The target was a YpoC-like domain-containing protein from Domibacillus.

Target sequence: MKKIVILPESLRFFSEEQHISLPEKLDEYPYFLYELTGEKTPWLKEQHGLPELLPIWERLVAAVKEKHRQRQKDVQEEMNALLALFFMALFWVNGSPAAPAVWKQREAELSIKPINFRERFQFIVAGPYTYAAFRQLVELMSELRKAAAVNAIRKR

Starting minibinder sequence: GEEAERLIRKLKRLVEGGPIGFRGLKDVILSIIDELLRAEGEEVEEKLNELESVFEEDFEPKLMFPRRAMRLIREIRRAWRRERR

A model of the two together, with the target as the first chain:
């Protein structure tokens, strides 16, 4: 039985539940493994934890693509994991732990982000389990990775 | 082919002129259409399937625009299949 902890308000994006089981993996509900456990602080590392996130991201993207090819519509679990991984990548490349519940308030403070991020991400949140949301989320991650890479080159 | 390309461009103009409120949605649809214009072989069917998914998901029960778009997608598929021999 996993340990039950209180989910901080800043992490209550997928649920308003206060009592949750600690995840054991980055793609396991309720996500945000390192924010919840404190085991690591990837947002403080030179590569901001992306090497650990991206293989998981790519596996889930492939899974959602395959489900859409097969006309399967039950993508909620995969899309929630992708959204959580995107939040981790977004905040981590900006040097902060993830705070998905307040992303709208924090968005203006994030210097490394996709162009027109707020409007594009609002579209995703309004209908997160659609194919269009999936396409937009994949593009946002691609742009985020490029923005992070450009920022890293500039800091050298 | 010529007929499929004409219909794809008709779909693009429908979307460009349509009342799609979210820029994020409109941009995704236009992106898939542009990919469709460049697509060859099996990729054509894949892009048509992607467009169908978007319009089926965004179809709320009242508007003719989603139904017009779906009819155009079916016409594009039929024309493309005829023209590829």
């Amino acid at each position: 039985m996993k340990k039950i902890v209180i989910l901080p308000e800043s992490l209550r994006f997928f649920s308003e539940e206060q009592h949750i089981s600690l995840p054991e993996k980055l793609d396991e509900y309720p996500y945000f493994l390192y924010e919840l456990t404190g085991e690591k602080t990837p947002w403080l590392k030179e590569q901001h934890g992306l090497p650990e996130l991206l293989p998981i991201w790519e596996r889930l993207v492939a899974a959602v693509k395959e489900k859409h090819r097969q006309r399967q519509k039950d993508v909620q679990e995969e899309m929630n994991a992708l959204l959580a991984l995107f939040f981790m990548a977004l905040f981590w490349v900006n040097g902060s732990p993830a705070a998905p519940a307040v992303w709208k308030q924090r968005e203006a403070e994030l210097s490394i982000k996709p162009i027109n991020f707020r409007e594009r991400f609002q579209f995703i949140v309004a209908g997160p389990y659609t194919y269009a949301a999936f396409r937009q989320l994949v593009e946002l991650m691609s742009e985020l990775r490029k923005a992070a890479a450009v920022n890293a080159i500039r800091k050298r | 082919g010529e007929e499929a390309e004409r219909l794809i461009r008709k779909l693009k103009r429908l979307v460009e002129g349509g009342p799609i409120g979210f820029r994020g949605l409109k941009d995704v649809i236009l992106s898939i259409i542009d990919e469709l214009l460049r697509a060859e072989g099996e990729e054509v069917e894949e892009k048509l399937n992607e467009l169908e998914s978007v319009f089926e998901e965004d179809f709320e029960p009242k508007l003719m625009f989603p139904r017009r778009a779906m009819r155009l997608i079916r016409e594009i598929r039929r024309a493309w299949r005829r023209e590829r021999r």

All structures and outcomes described here were computed from models of the binding interface, not measured.

## Variant 1

With the starting minibinder as the template, G24->Q/V28->T/E35->Y lowered predicted affinity sharply. In the template's helix 2, G24 made a backbone hydrogen bond to target Q136, V28 lay against target A132, R135 and Q136, and E35 formed a salt bridge with target R135. The variant could not be placed reliably on the target. Added bulk, added polarity and lost charge were all plausible causes.

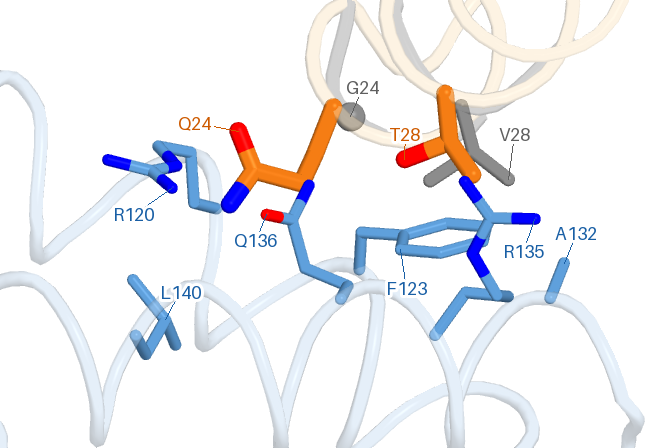
G24->Q and V28->T overlaid on the template's pose, with old side chains gray, new ones orange and target residues, including A132, R135 and Q136, blue. Throughout, dashed lines are the polar contacts of just the one model drawn; the text counts only contacts that most of the models share.

## Variant 2

V54->L gave a far poorer predicted binder. V54, in helix 3, had rested against target A132, and with leucine the model found no dependable binding arrangement. Both side chains are hydrophobic, so the likely problem was shape: leucine reaches farther and may not have fitted where the binder approached this small alanine.

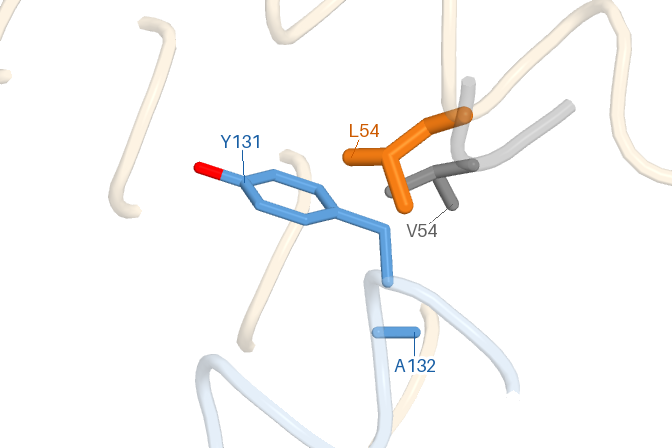
V54->L beside target Y131 and A132.

## Variant 3

The modelled interaction became much weaker with L25->R/E35->L. The template's L25 packed against target F123, while its E35 paired with target R135; the variant had no well-defined position. Putting a charge into a hydrophobic contact and removing one from a salt bridge could each have been harmful.

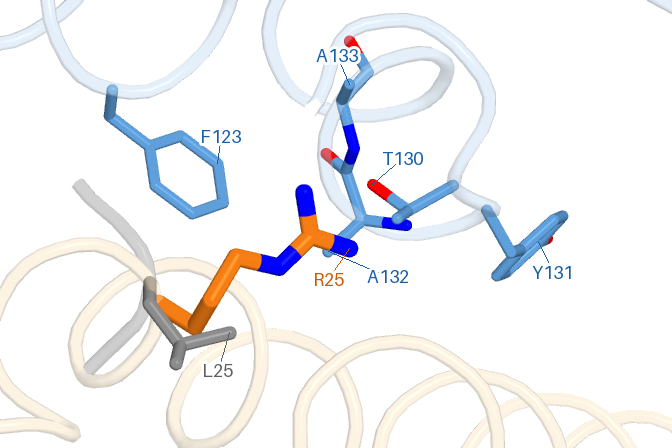
L25->R overlaid on the template's pose, near target F123, T130 and A132.

## Variant 4

E57->S underperformed in silico. From helix 3, E57 had lain against target T130 and Y131 and hydrogen-bonded to the target backbone at Y131 and A132. Serine kept no lasting contact, probably because it was too short. Binder V54 also lost its contact with target A132, and a new salt bridge from binder E56 to target R71 did not make up the difference.

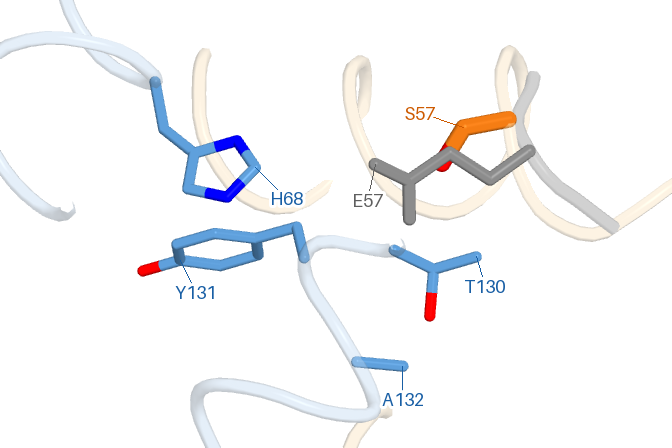
E57->S with target T130, Y131 and A132.

## Variant 5

Predicted affinity fell with V28->T alone. Threonine still touched target A132 and R135 but lost valine's contact with target Q136. The two side chains have nearly the same shape, which suggested that a hydroxyl suited this packed site less well than a methyl group. The decline was smaller than in variant 1, implying that the other replacements there had added to the damage.

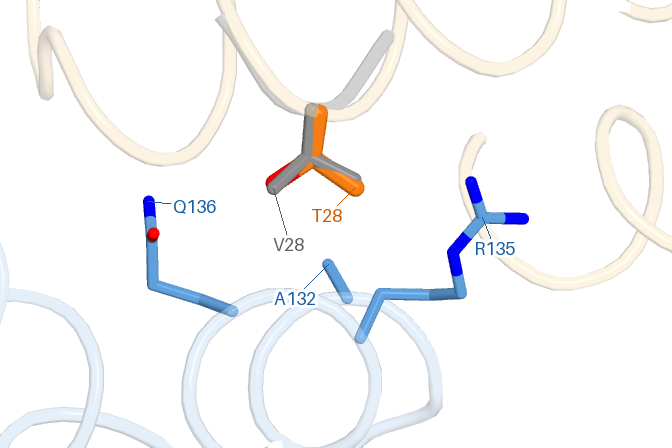
V28->T among target A132, R135 and Q136.

## Variant 6

F22->S left predicted affinity about the same, and the template was retained. F22, in a binder loop, had covered target F123 and A126, whereas serine only grazed F123. The aromatic contact looked substantial but apparently contributed little.

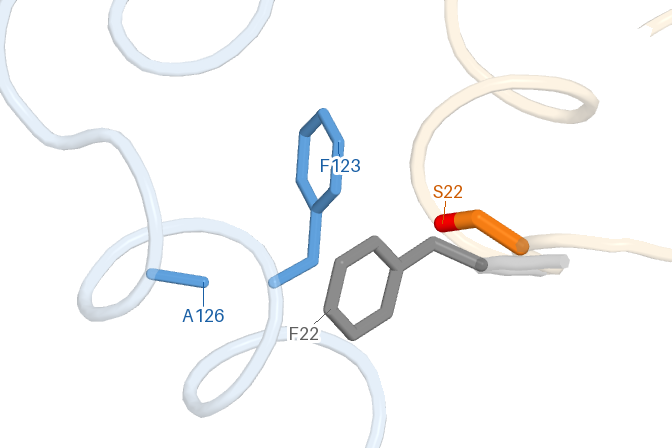
F22->S next to target F123 and A126.

## Variant 7

E35->D/E52->I was a poorer predicted binder. The shorter D35 preserved the salt bridge to target R135, and binder S31 gained a hydrogen bond to that arginine. In helix 3, however, I52 offered nothing in place of the salt bridge between E52 and target R71. Either that loss or the reduced reach of aspartate could have been responsible.

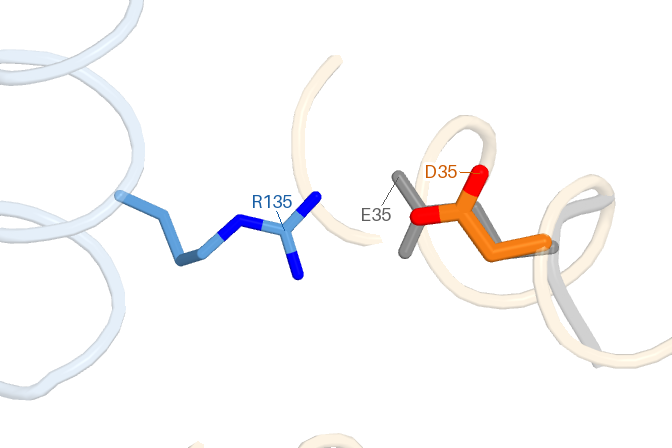
E35->D beside target R135.

## Variant 8

With E16->R/L25->Y/N49->D, the modelled interaction got weaker. In the template, E16 had no persistent target contact, N49 only brushed target R71, and L25 sat against target F123. The variant's placement was uncertain, so its contacts could not be read. The larger, more polar tyrosine was a reasonable suspect, although it was not tested alone.

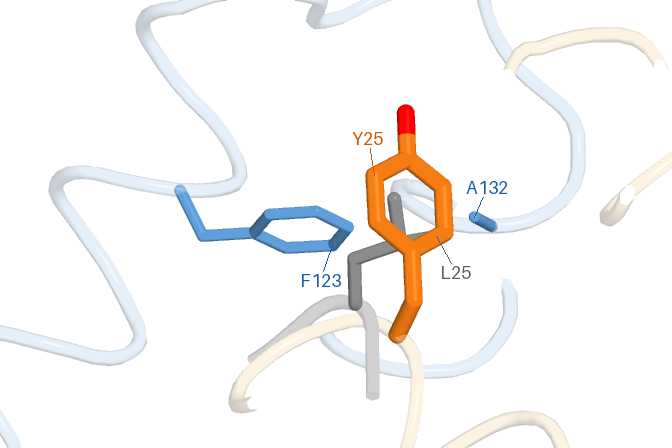
L25->Y near target F123 and A132.

## Variant 9

F22->L/E60->N raised predicted affinity and became the template. L22 kept the contact with target F123 but not A126, and binder loop position 60 had no regular partner before or after. Elsewhere, binder D58 settled against target T130. Binder E57 gained a salt bridge to target K73 while giving up its packing on Y131 and its hydrogen bond to the A132 backbone. This rearrangement may have supplied the gain, but neither replacement could be credited separately.

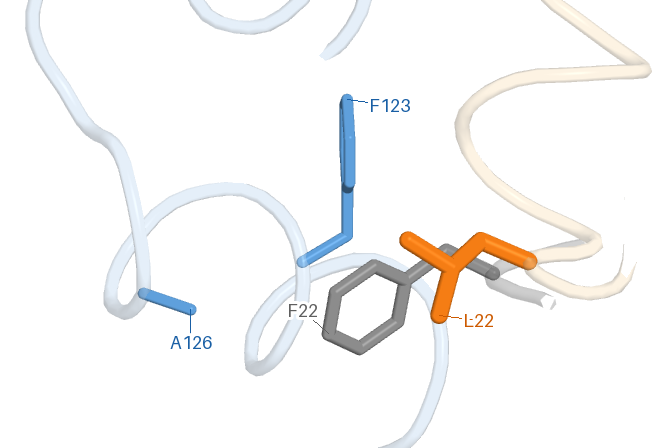
F22->L with target F123 and A126.

## Variant 10

G24->T made the modelled interaction much stronger and was carried forward. Glycine had offered only a backbone hydrogen bond to target Q136; threonine instead nestled against target R120, F123 and Q136. Its small, branched side chain probably filled space left empty beside helix 2. That apparently outweighed the loss of contacts between binder R23 and target E119, and between binder V28 and target Q136.

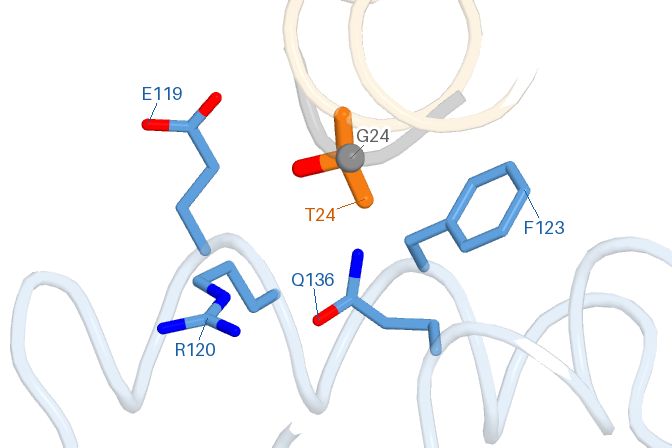
G24->T among target E119, R120, F123 and Q136.

## Variant 11

Predicted affinity dropped steeply with I32->W. In helix 2, I32 had leaned on target R135, whose long side chain offers a nonpolar stretch as well as a charged tip. With tryptophan, no trustworthy model of the complex emerged, suggesting that the broad indole ring did not fit there.

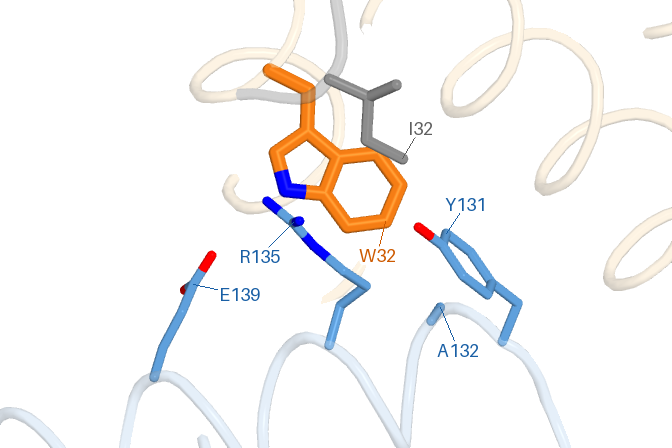
I32->W near target Y131, A132, R135 and E139.

## Variant 12

T24->I/N49->D/D58->K underperformed by a wide margin in silico. I24 kept target R120 and F123 but exchanged Q136 for E119. D49 turned a hydrogen bond with target R71 into a salt bridge, and K58 reached target F123 as well as T130. These contacts did not readily explain so large a decline, though losing the threonine hydroxyl or reversing a charge near a basic surface might have contributed.

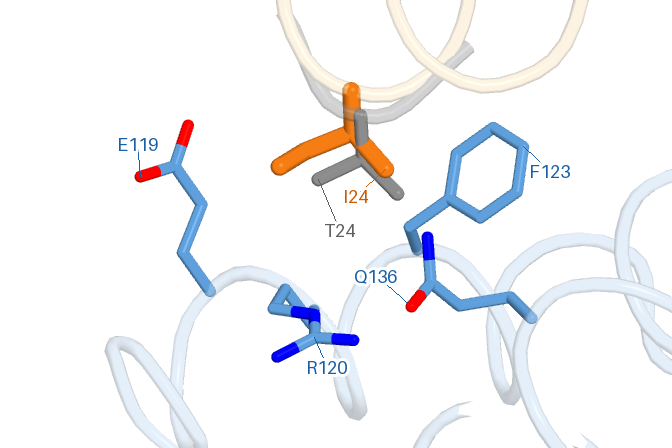
T24->I with target E119, R120, F123 and Q136.

## Variant 13

K10->E/L22->S/S53->T produced a better predicted binder, which became the template. Position 10, in helix 1, made no sustained target contact in either form, and S22 only skimmed target F123, where leucine had packed. T53 stayed against target Y131 but lost serine's hydrogen bond and packing with target H68. The contacts did not account for the improvement; a more negative binder may have suited this arginine-rich site.

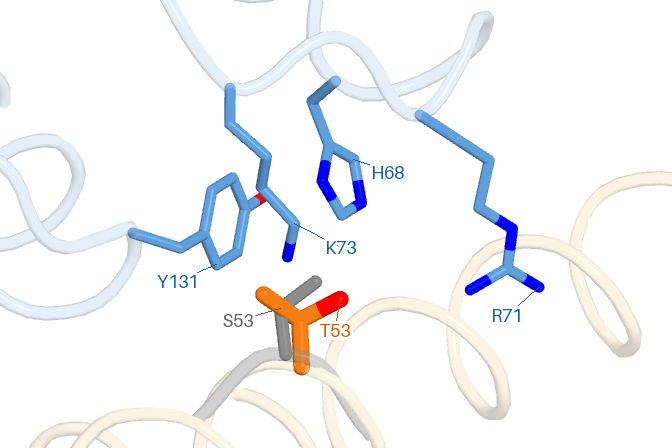
S53->T beside target H68 and Y131.

## Variant 14

S22->D/E50->F performed about as well as the template in silico and was not kept. E50, in helix 3, had packed against and hydrogen-bonded to target Y131 and formed a salt bridge with target R135. F50 instead lay against target H68, R69 and Y131, while D22 touched target F123. Binder R23 gained a salt bridge to target E119, and binder T53 lost contact with target Y131. Gains and losses may have roughly cancelled.

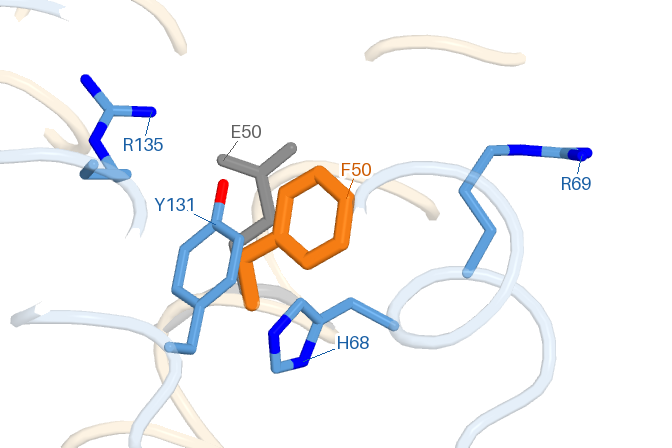
E50->F among target H68, R69, Y131 and R135.

## Variant 15

S22->F/E35->R/D58->A greatly weakened the modelled interaction. The template's E35 had paired with target R135 and its D58 had rested on target T130, but the variant found no convincing orientation. Because phenylalanine and serine had been interchangeable at position 22 in variant 6, suspicion fell on the lost acids, particularly where R35 would face another arginine.

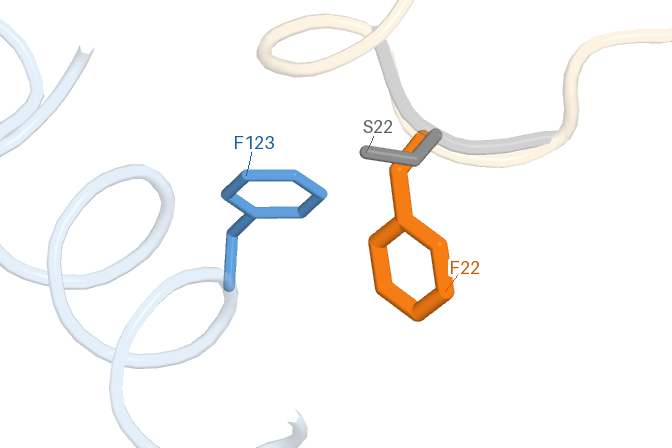
S22->F overlaid on the template's pose, beside target F123.

## Variant 16

Predicted affinity declined with T24->I/D58->H. I24 retained threonine's partners and added target E119, while H58 touched target A132 as well as T130. Binder E57, however, lost its salt bridge to target K73, which may have mattered more than the added packing. As in variant 12, isoleucine arrived together with the loss of D58, so their effects could not be separated.

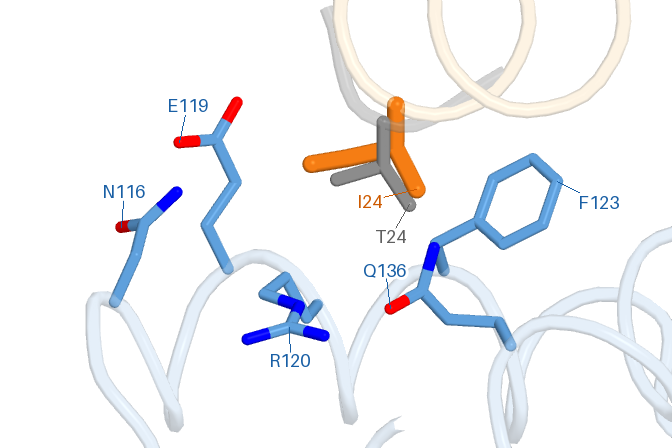
T24->I near target N116, E119, R120, F123 and Q136.

## Variant 17

S31->L/D58->I was a much poorer predicted binder. In helix 2, the hydrogen bond from S31 to target R135 gave way to leucine lying against target E139. I58 left target T130 and made only a glancing contact with A132, and binder E57 again lost its salt bridge to target K73. Hydrophobic side chains seemed poor substitutes for these polar ones, although neither replacement was isolated.

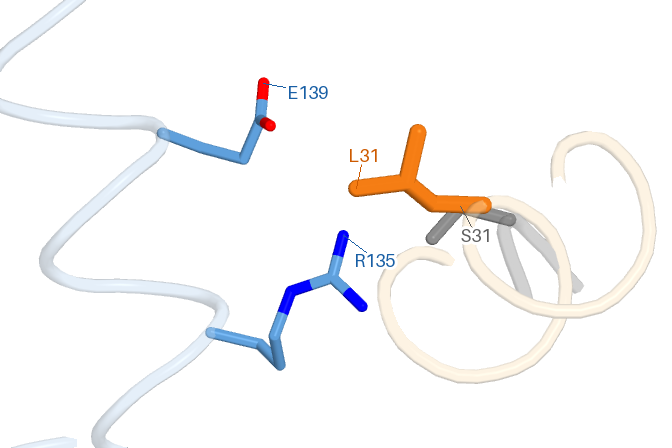
S31->L with target R135 and E139.

## Variant 18

V28->M/I32->R caused a large fall in predicted affinity. M28 still met target A132, but R32 put a positive charge beside target R135, where isoleucine had packed. Binder S31 also lost its hydrogen bond to that arginine. Repulsion was a likely cause, and crowding may have contributed, as suspected for tryptophan in variant 11. A cost from methionine could not be excluded.

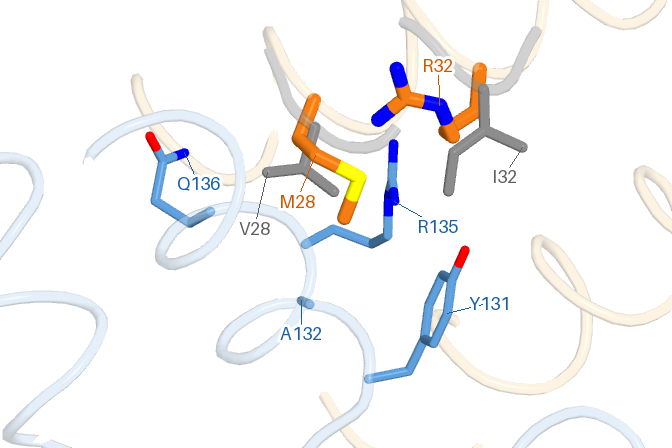
V28->M and I32->R near target A132, R135 and Q136.

## The resulting design

Variant 13 was the best overall and a far better predicted binder than the start, with a confidently modelled interface. Relative to the starting sequence, it carried K10->E/F22->S/G24->T/S53->T/E60->N.

Final sequence: GEEAERLIRELKRLVEGGPIGSRTLKDVILSIIDELLRAEGEEVEEKLNELETVFEEDFNPKLMFPRRAMRLIREIRRAWRRERR

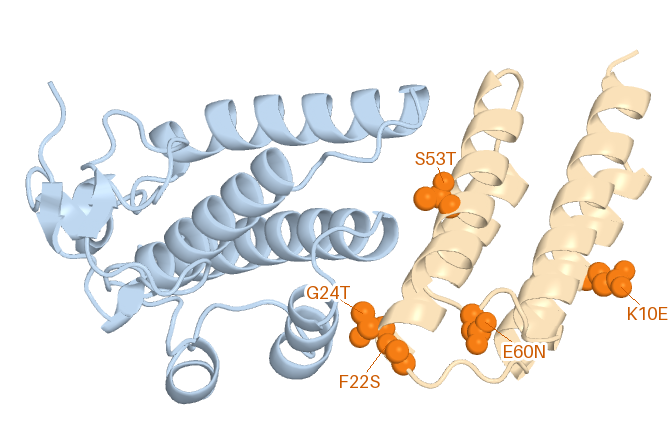
The whole final complex, with the target pale blue, the binder pale orange and side chains that differ from the start as orange spheres.

The predictions favored compact side chains at the packed positions of binder helices 2 and 3. Threonine at position 24, against target R120, F123 and Q136, gave the only gain traceable to a single replacement. Beside target A132, valine was preferred to threonine at binder position 28 and to leucine at 54. Binder L25 on target F123 and binder I32 on target R135 supplied further aliphatic packing, and binder T53 rested on target Y131.

Around these positions, the predictions favored acidic and polar groups facing a largely basic surface. Target R135 was met by binder S31, E35 and E50, target R69 by binder E46, and target R71 by binder N49. Binder E57 appeared to need its length and charge to reach target K73 and the Y131 backbone, with binder D58 alongside on target T130. Every variant that replaced binder E35 or D58 underperformed in silico, although always with other replacements present. Binder position 22 was permissive, and position 50 accepted phenylalanine in one combination.

The models argued against bulkier residues at binder positions 32 and 54, added polarity at 28 and a short side chain at 57. Less directly, they also disfavored large polar residues at 25, positive charge beside target R135, and trading the binder's polar contacts at 31, 35 and 58 for hydrophobic ones.